Interviewer: The target is an LpdD-like chaperone-like domain-containing protein, with this sequence: MHAIEVQAGEGRYLITLCGWTTEGCGICAFLTGGERPHNGGTVVANPRLKSNAKHGEDRTADLWVSGVPGHKDTEIGMPVAKHLAVALNEAVSLTSGIHIDHARPDEVKLLCDNCFAAADKFIAAYLAERAGKA

The starting minibinder is: MSRLDIFREINKRLGLGLSDEEIKEIDKEGVKEFKEFAKKYNLDDDDGDYYVYEYVYELQKYLYVTNFIENVKGNDFDLLEEAYELYDKLMNQ

This is the structural model for those sequences.
Amino acid sequence: MHAIEVQAGEGRYLITLCGWTTEGCGICAFLTGGERPHNGGTVVANPRLKSNAKHGEDRTADLWVSGVPGHKDTEIGMPVAKHLAVALNEAVSLTSGIHIDHARPDEVKLLCDNCFAAADKFIAAYLAERAGKA
Amino acid sequence: MSRLDIFREINKRLGLGLSDEEIKEIDKEGVKEFKEFAKKYNLDDDDGDYYVYEYVYELQKYLYVTNFIENVKGNDFDLLEEAYELYDKLMNQ
């Protein structure tokens, strides 16, 4: 079992994604950022082929969501968990907690961009590890 | 209201001075950027069980309005906030 930690953005807009890997049997991760990191809820994403997939690229994920509803800043966990699960073809449990008080629209967009950038860095790091083991 | 109709109304109410041709071109580029982003991150997946559609709706709003105002005046955060509030109001009518 091994931890991967990546970051995207800077200052108030720094996003950290830290996840524990199980060598192909799933990932447990925590996506944090903003002024008060917290547990805002958890998403479990399970990858699968789309119902009528004919081309090995047609993956999606089923999601199970548990947590504290209500804040736009904490709802990013759903698409990020889906992205991770689809890209890595592994089950993902992602807890997220991202908050900036009274975020302006440009700040919300930047935080979202940084969350996906962190996910991409995580994917790249994990895929490099998997390729090194093969 | 269509997204273009909303941008036309924002242009009028906030006095941005854009021609209709400029509005269409800015919107076209914003739509292109969102489609590429959505495809990359599986945000346009209609086979998923339930849960990204509400997020995609909110994300589209932020991305489209931010793109629109940055093409008009990228350093004016008060203008961006006014445009966003108008966009949100008009989308929910």
């Amino acid at each position: 079992m091994h931890a991967i930690e990546v970051q995207a953005g800077e200052g108030r807009y720094l996003i950290t994604l830290c996840g524990w890997t199980t060598e192909g049997c799933g990932i447990c991760a925590f996506l944090t950022g903003g002024e008060r990191p917290h547990n805002g809820g958890t998403v479990v994403a399970n990858p699968r082929l789309k119902s009528n997939a004919k081309h090995g690229e047609d993956r999606t994920a089923d999601l199970w969501v548990s947590g504290v509803p209500g804040h736009k800043d904490t709802e990013i966990g759903m698409p990020v968990a889906k992205h991770l699960a689809v890209a890595l073809n592994e089950a993902v449990s992602l807890t997220s907690g991202i908050h900036i008080d009274h975020a302006r629209p440009d700040e919300v967009k930047l935080l979202c961009d940084n969350c996906f950038a962190a996910a991409d860095k995580f994917i790249a790091a994990y895929l490099a590890e998997r390729a090194g083991k093969a | 209201m269509s997204r273009l109709d909303i941008f036309r109304e924002i242009n009028k109410r906030l006095g941005l001075g854009l021609s209709d041709e400029e509005i269409k071109e800015i919107d076209k580029e914003g739509v292109k950027e969102f489609k590429e982003f959505a495809k990359k991150y599986n945000l346009d997946d209609d086979d998923g069980d339930y849960y990204v559609y509400e997020y995609v709706y909110e994300l589209q709003k932020y991305l489209y309005v931010t793109n629109f105002i940055e093409n008009v005046k990228g350093n004016d955060f008060d203008l961006l906030e006014e445009a966003y509030e108008l966009y949100d109001k008009l989308m929910n009518q």

All structures and binding effects discussed here are predicted by computation, not measured.

What does the binder substitution Y51D do?

Designer: Y51, in helix 3, rests against target L63 and M78. The variant ranks lower than the starting design and has no reliable pose. Aspartate probably makes a poor partner for those nonpolar side chains.

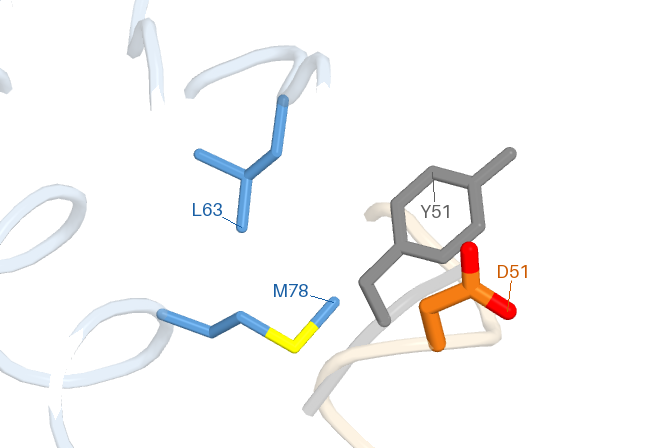
Y51D beside target L63 and M78, with the old side chain gray, the new one orange and target residues blue. Only one of the repeated predictions is pictured each time, with dashes for its possible hydrogen bonds; the text counts only contacts that most of the models share.

Interviewer: What about E58S/L80R?

Designer: Binder E58 has no stable target contact, while L80, in helix 4, touches target P105 and D106. The pair is computed to be unfavorable, and its placement is uncertain. Arginine may fit poorly against the proline, but either substitution could be responsible.

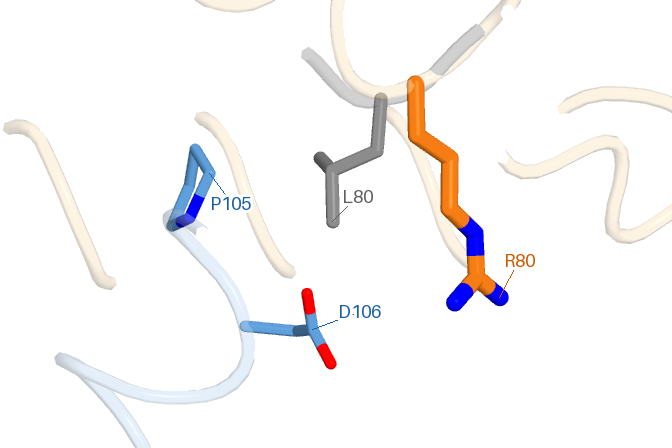
L80R, overlaid on the earlier design's pose, with target P105 and D106.

Interviewer: And D45R?

Designer: D45, in a binder loop, hydrogen-bonds to target T60 and forms a salt bridge with target K82. The variant is predicted to bind far more weakly. No dependable pose emerges, but reversing the charge likely turns attraction to the lysine into repulsion.

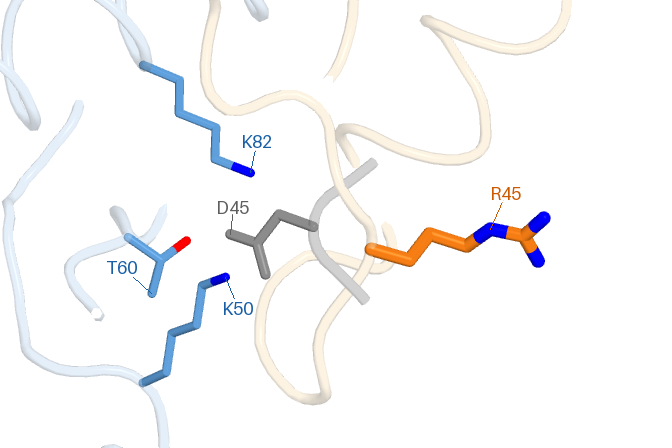
D45R with target K50, T60 and K82.

Interviewer: How does F37M fare?

Designer: F37, in binder helix 2, leans on target F116. The variant ranks about level with the start, which remains the running best. Methionine only grazes target K109 and D113. Contacts elsewhere come and go, with binder Y55 reaching target C112, for example, so gains may offset losses.

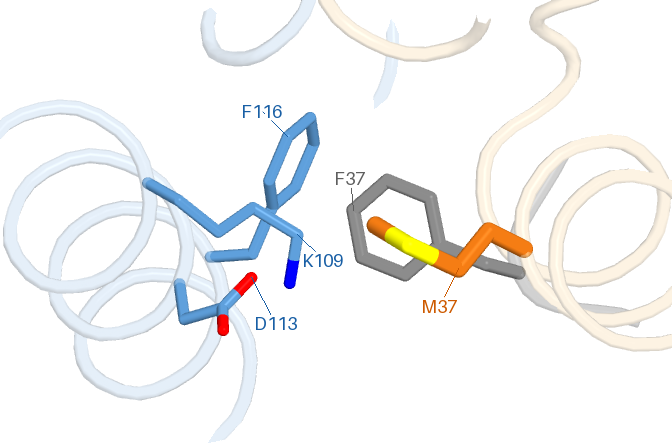
F37M with target K109, D113 and F116.

Interviewer: And F37H, at the same position?

Designer: This replaces the same ring against target F116, and it scores below the running best. Its contacts cannot be assigned with confidence. Histidine is more polar than phenylalanine or methionine, which may suit this spot less well.

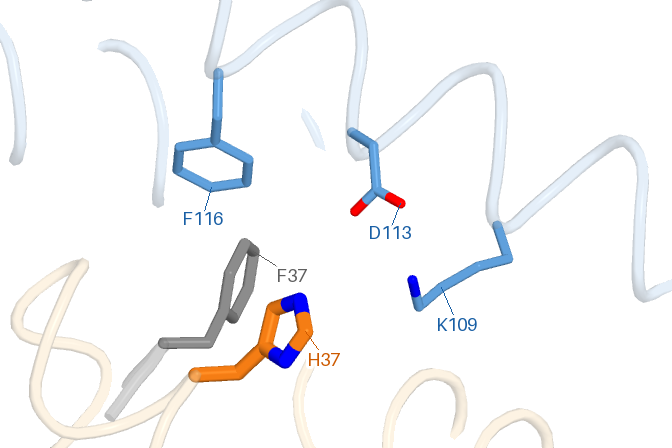
F37H with target K109, D113 and F116.

Interviewer: What happens with Y62D/T66R?

Designer: Both sit in binder helix 3, where Y62 covers target P105 and V108, and T66 meets target K109. The variant ranks far lower, with no trustworthy pose. Losing the ring could uncover a nonpolar patch, and arginine could repel the lysine, but the effects cannot be separated.

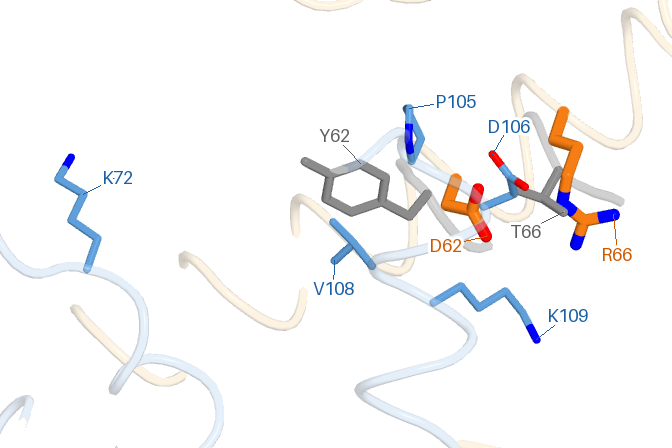
Y62D/T66R with target K72, P105, D106, V108 and K109.

Interviewer: What about G15D/L80M?

Designer: G15 lies in a binder loop without lasting target contact, and L80 touches target P105 and D106. The pair is computed to be favorable and becomes the running best. D15 makes no stable contact either, and M80 only brushes those two target residues. Elsewhere, binder L43 now meets target P79, and binder T66 and E81 reach target P105. The binder may settle better overall, though neither substitution can be credited alone.

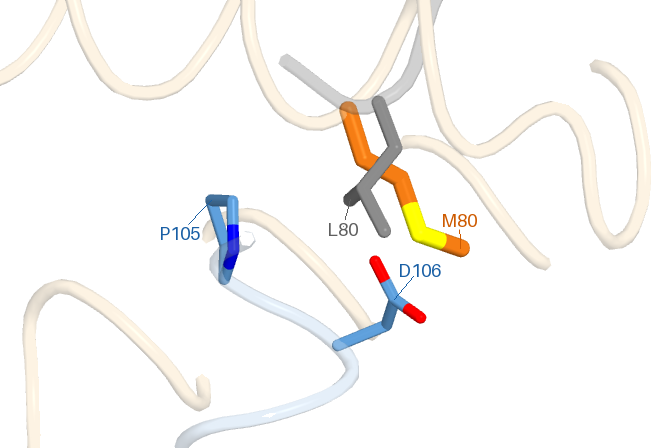
L80M with target P105 and D106.

Interviewer: On that background, what does D47L/Y55E do?

Designer: Binder loop residue D47 forms a salt bridge with target R48, touches K50 and hydrogen-bonds to S51. Binder Y55, in helix 3, lies across target E75, I76 and P79. Together the substitutions are predicted to weaken binding greatly, leaving the pose unresolved. Leucine cannot make those polar bonds, and glutamate may be repelled by target E75, so either could contribute.

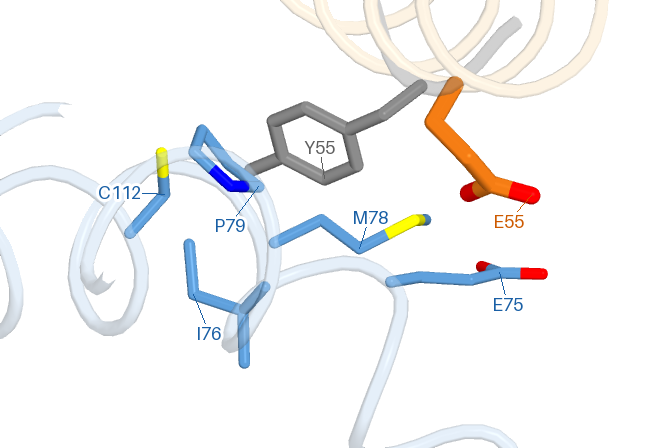
Y55E, overlaid on the earlier design's pose, with target E75, I76, M78, P79 and C112.

Interviewer: And F77Q?

Designer: F77, in binder helix 4, lies against target R104 and D106. The variant scores below the running best. Glutamine hydrogen-bonds to both and still touches R104, but binder T66 and E81 lose contact with target P105. The new bonds, which compete with water, probably do not repay the lost packing.

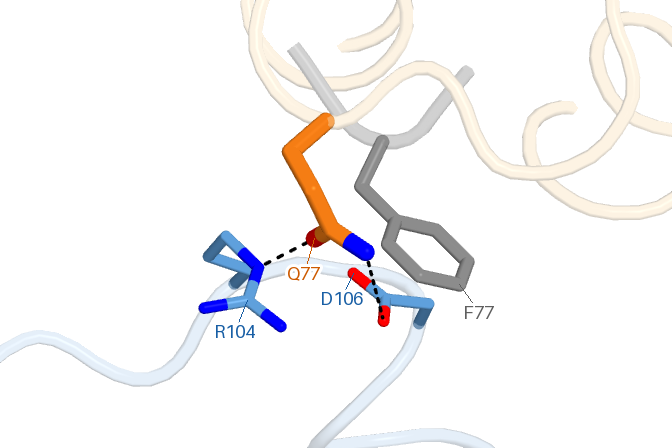
F77Q with target R104 and D106.

Interviewer: How does D47V compare?

Designer: Here only the aspartate that engages target R48, K50 and S51 changes. The variant ranks far lower and cannot be placed reliably. Valine's side chain offers neither charge nor hydrogen bonds, which suggests that this loop depends on those polar links.

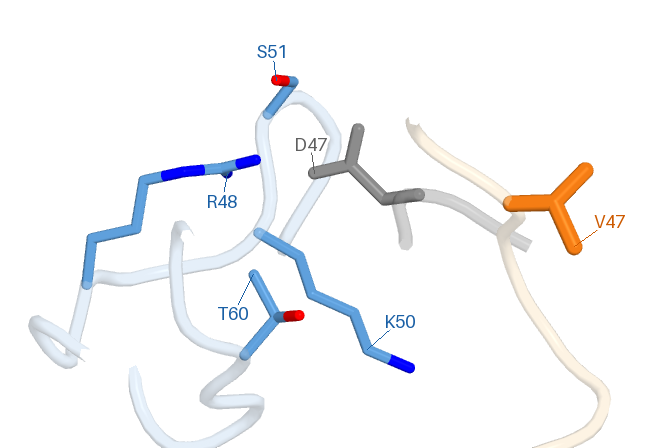
D47V, overlaid on the earlier design's pose, with target R48, K50, S51 and T60.

Interviewer: What about Y41S/N42F?

Designer: Y41, in binder helix 2, contacts target H83 and F116 and hydrogen-bonds to D120. Binder N42 has a backbone hydrogen bond with target K82. The pair is computed to be strongly unfavorable, and no clear pose results. Serine is probably too short to replace tyrosine, although the new phenylalanine could also disturb the loop.

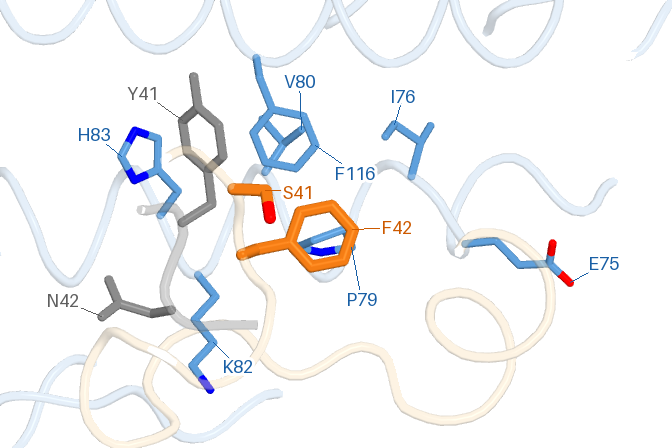
Y41S/N42F, overlaid on the earlier design's pose, with target E75, I76, P79, V80, K82, H83 and F116.

Interviewer: What does D45T do?

Designer: It replaces the aspartate linking the binder to target T60 and K82. The variant scores far below the running best, with its placement in doubt. Since both neutral threonine and positive arginine fare badly, the negative charge itself likely matters.

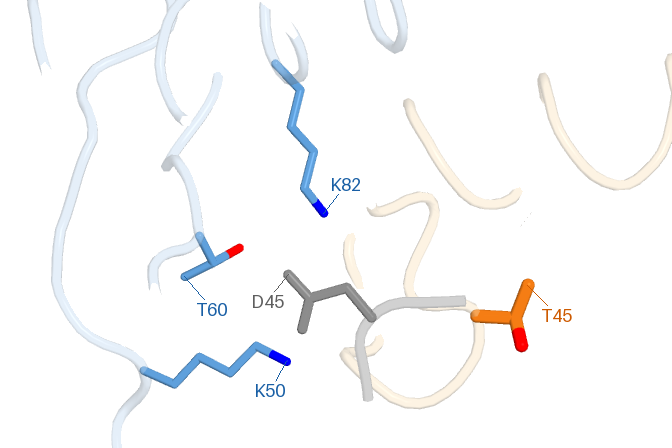
D45T, overlaid on the earlier design's pose, with target K50, T60 and K82.

Interviewer: And F37W/N42D?

Designer: Binder F37 touches target F116, and N42 has that backbone bond with target K82. This variant is predicted to bind much more weakly and lacks a convincing pose. Tryptophan may be too bulky, or aspartate may alter the loop, but neither is examined alone.

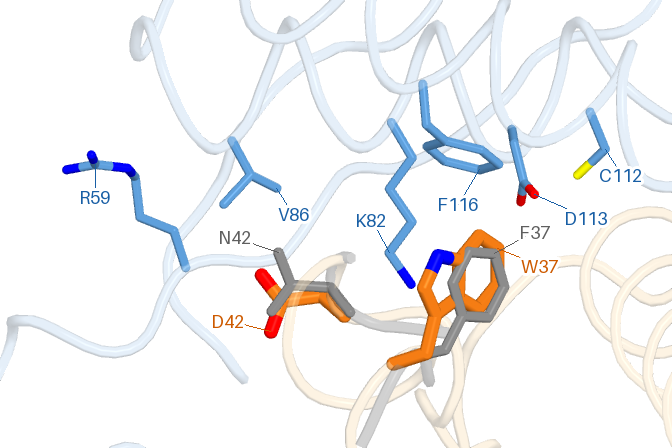
F37W/N42D, overlaid on the earlier design's pose, with target R59, K82, V86, C112, D113 and F116.

Interviewer: How does V52L fare?

Designer: V52, in binder helix 3, touches only target L63. The substitution is predicted to strengthen binding greatly and joins the running best. Leucine keeps that contact and also reaches target M78, P79 and K82. Nearby, binder D45 shifts its packing from target K82 to K50, which binder D47 releases. The longer nonpolar side chain probably fills space that valine leaves empty, and leucine also tends to suit helices better.

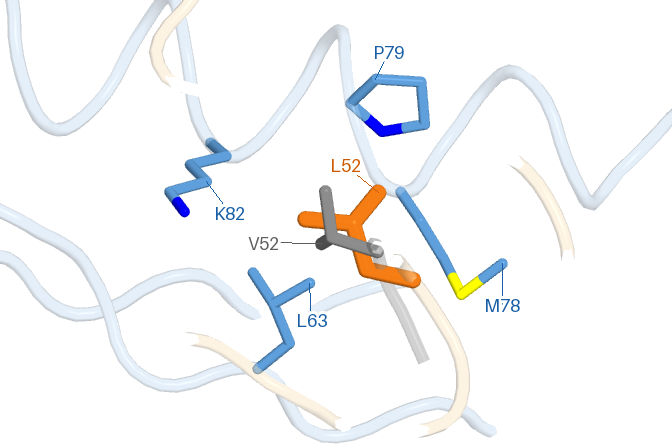
V52L with target L63, M78, P79 and K82.

Interviewer: From there, what about Y62F?

Designer: Binder Y62 sits against target P105 and V108. Removing its hydroxyl is computed to be highly unfavorable. Phenylalanine touches the same two residues, and binder D45 merely shifts its packing back from target K50 to K82. The contacts do not explain so large a drop.

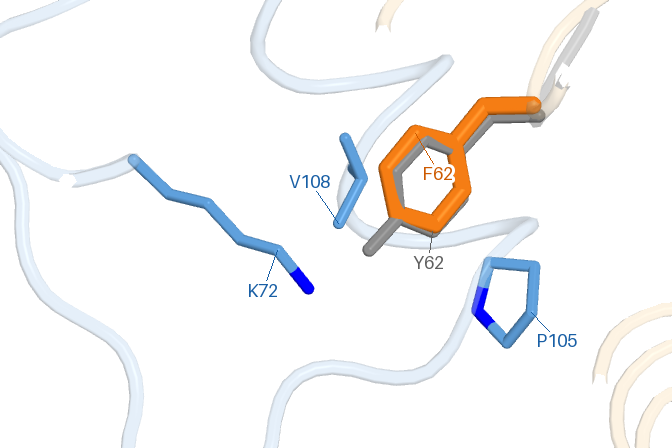
Y62F with target K72, P105 and V108.

Interviewer: And T66S?

Designer: In the running best, binder T66 rests on target P105. The variant ranks far lower. Serine only skims target P105, D106 and K109. Binder M80 gains contact with target D106, but binder E81 loses target P105 and binder Y55 loses target M78. Threonine's methyl group may help seat the helix against the proline.

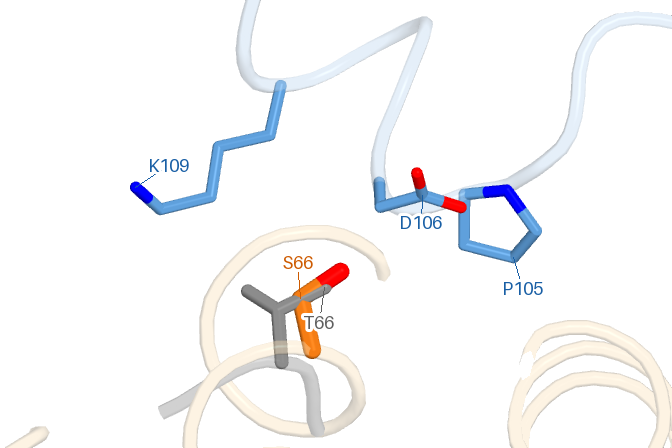
T66S with target P105, D106 and K109.

Interviewer: Which design is best overall?

Designer: The one carrying G15D/V52L/L80M, which ranks far higher than the start and has a confidently predicted interface. Its sequence is: MSRLDIFREINKRLDLGLSDEEIKEIDKEGVKEFKEFAKKYNLDDDDGDYYLYEYVYELQKYLYVTNFIENVKGNDFDLMEEAYELYDKLMNQ

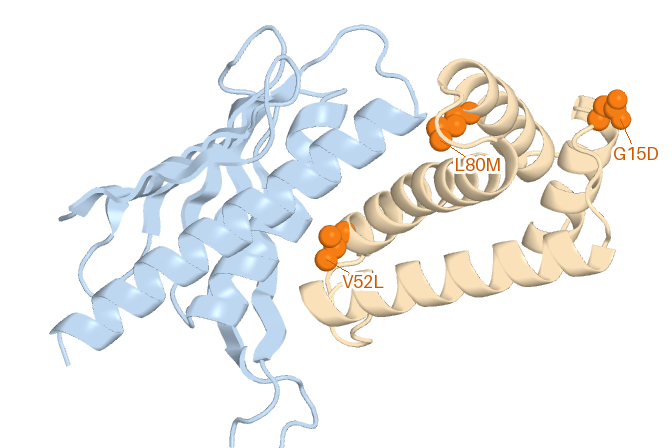
The whole final complex, with the target pale blue, the binder pale orange and the side chains changed by G15D/V52L/L80M as orange spheres.

Interviewer: What does this target want from a binder?

Designer: The predictions favor nonpolar packing along helix 3, supported by an acidic loop. Leucine at binder position 52 gives the clearest gain, spanning target L63, M78, P79 and K82, with binder Y55 alongside. Further along, they favor tyrosine at 62 and threonine at 66 against target P105, and phenylalanine at 77 against target R104 and D106.

In the loop, binder D45 and D47 pair with target K82 and R48 and hydrogen-bond to target T60 and S51. Near target F116, binder position 37 accepts phenylalanine or methionine. Binder Y41 and Y55 look worth keeping, as do D15 and M80, though the evidence for each comes from paired substitutions.

The predictions argue against removing either anchoring aspartate, or putting polar side chains in place of the rings at binder positions 37, 51 and 77. Even small trims deserve caution, since dropping the hydroxyl at 62 or the methyl at 66 is predicted to weaken binding sharply.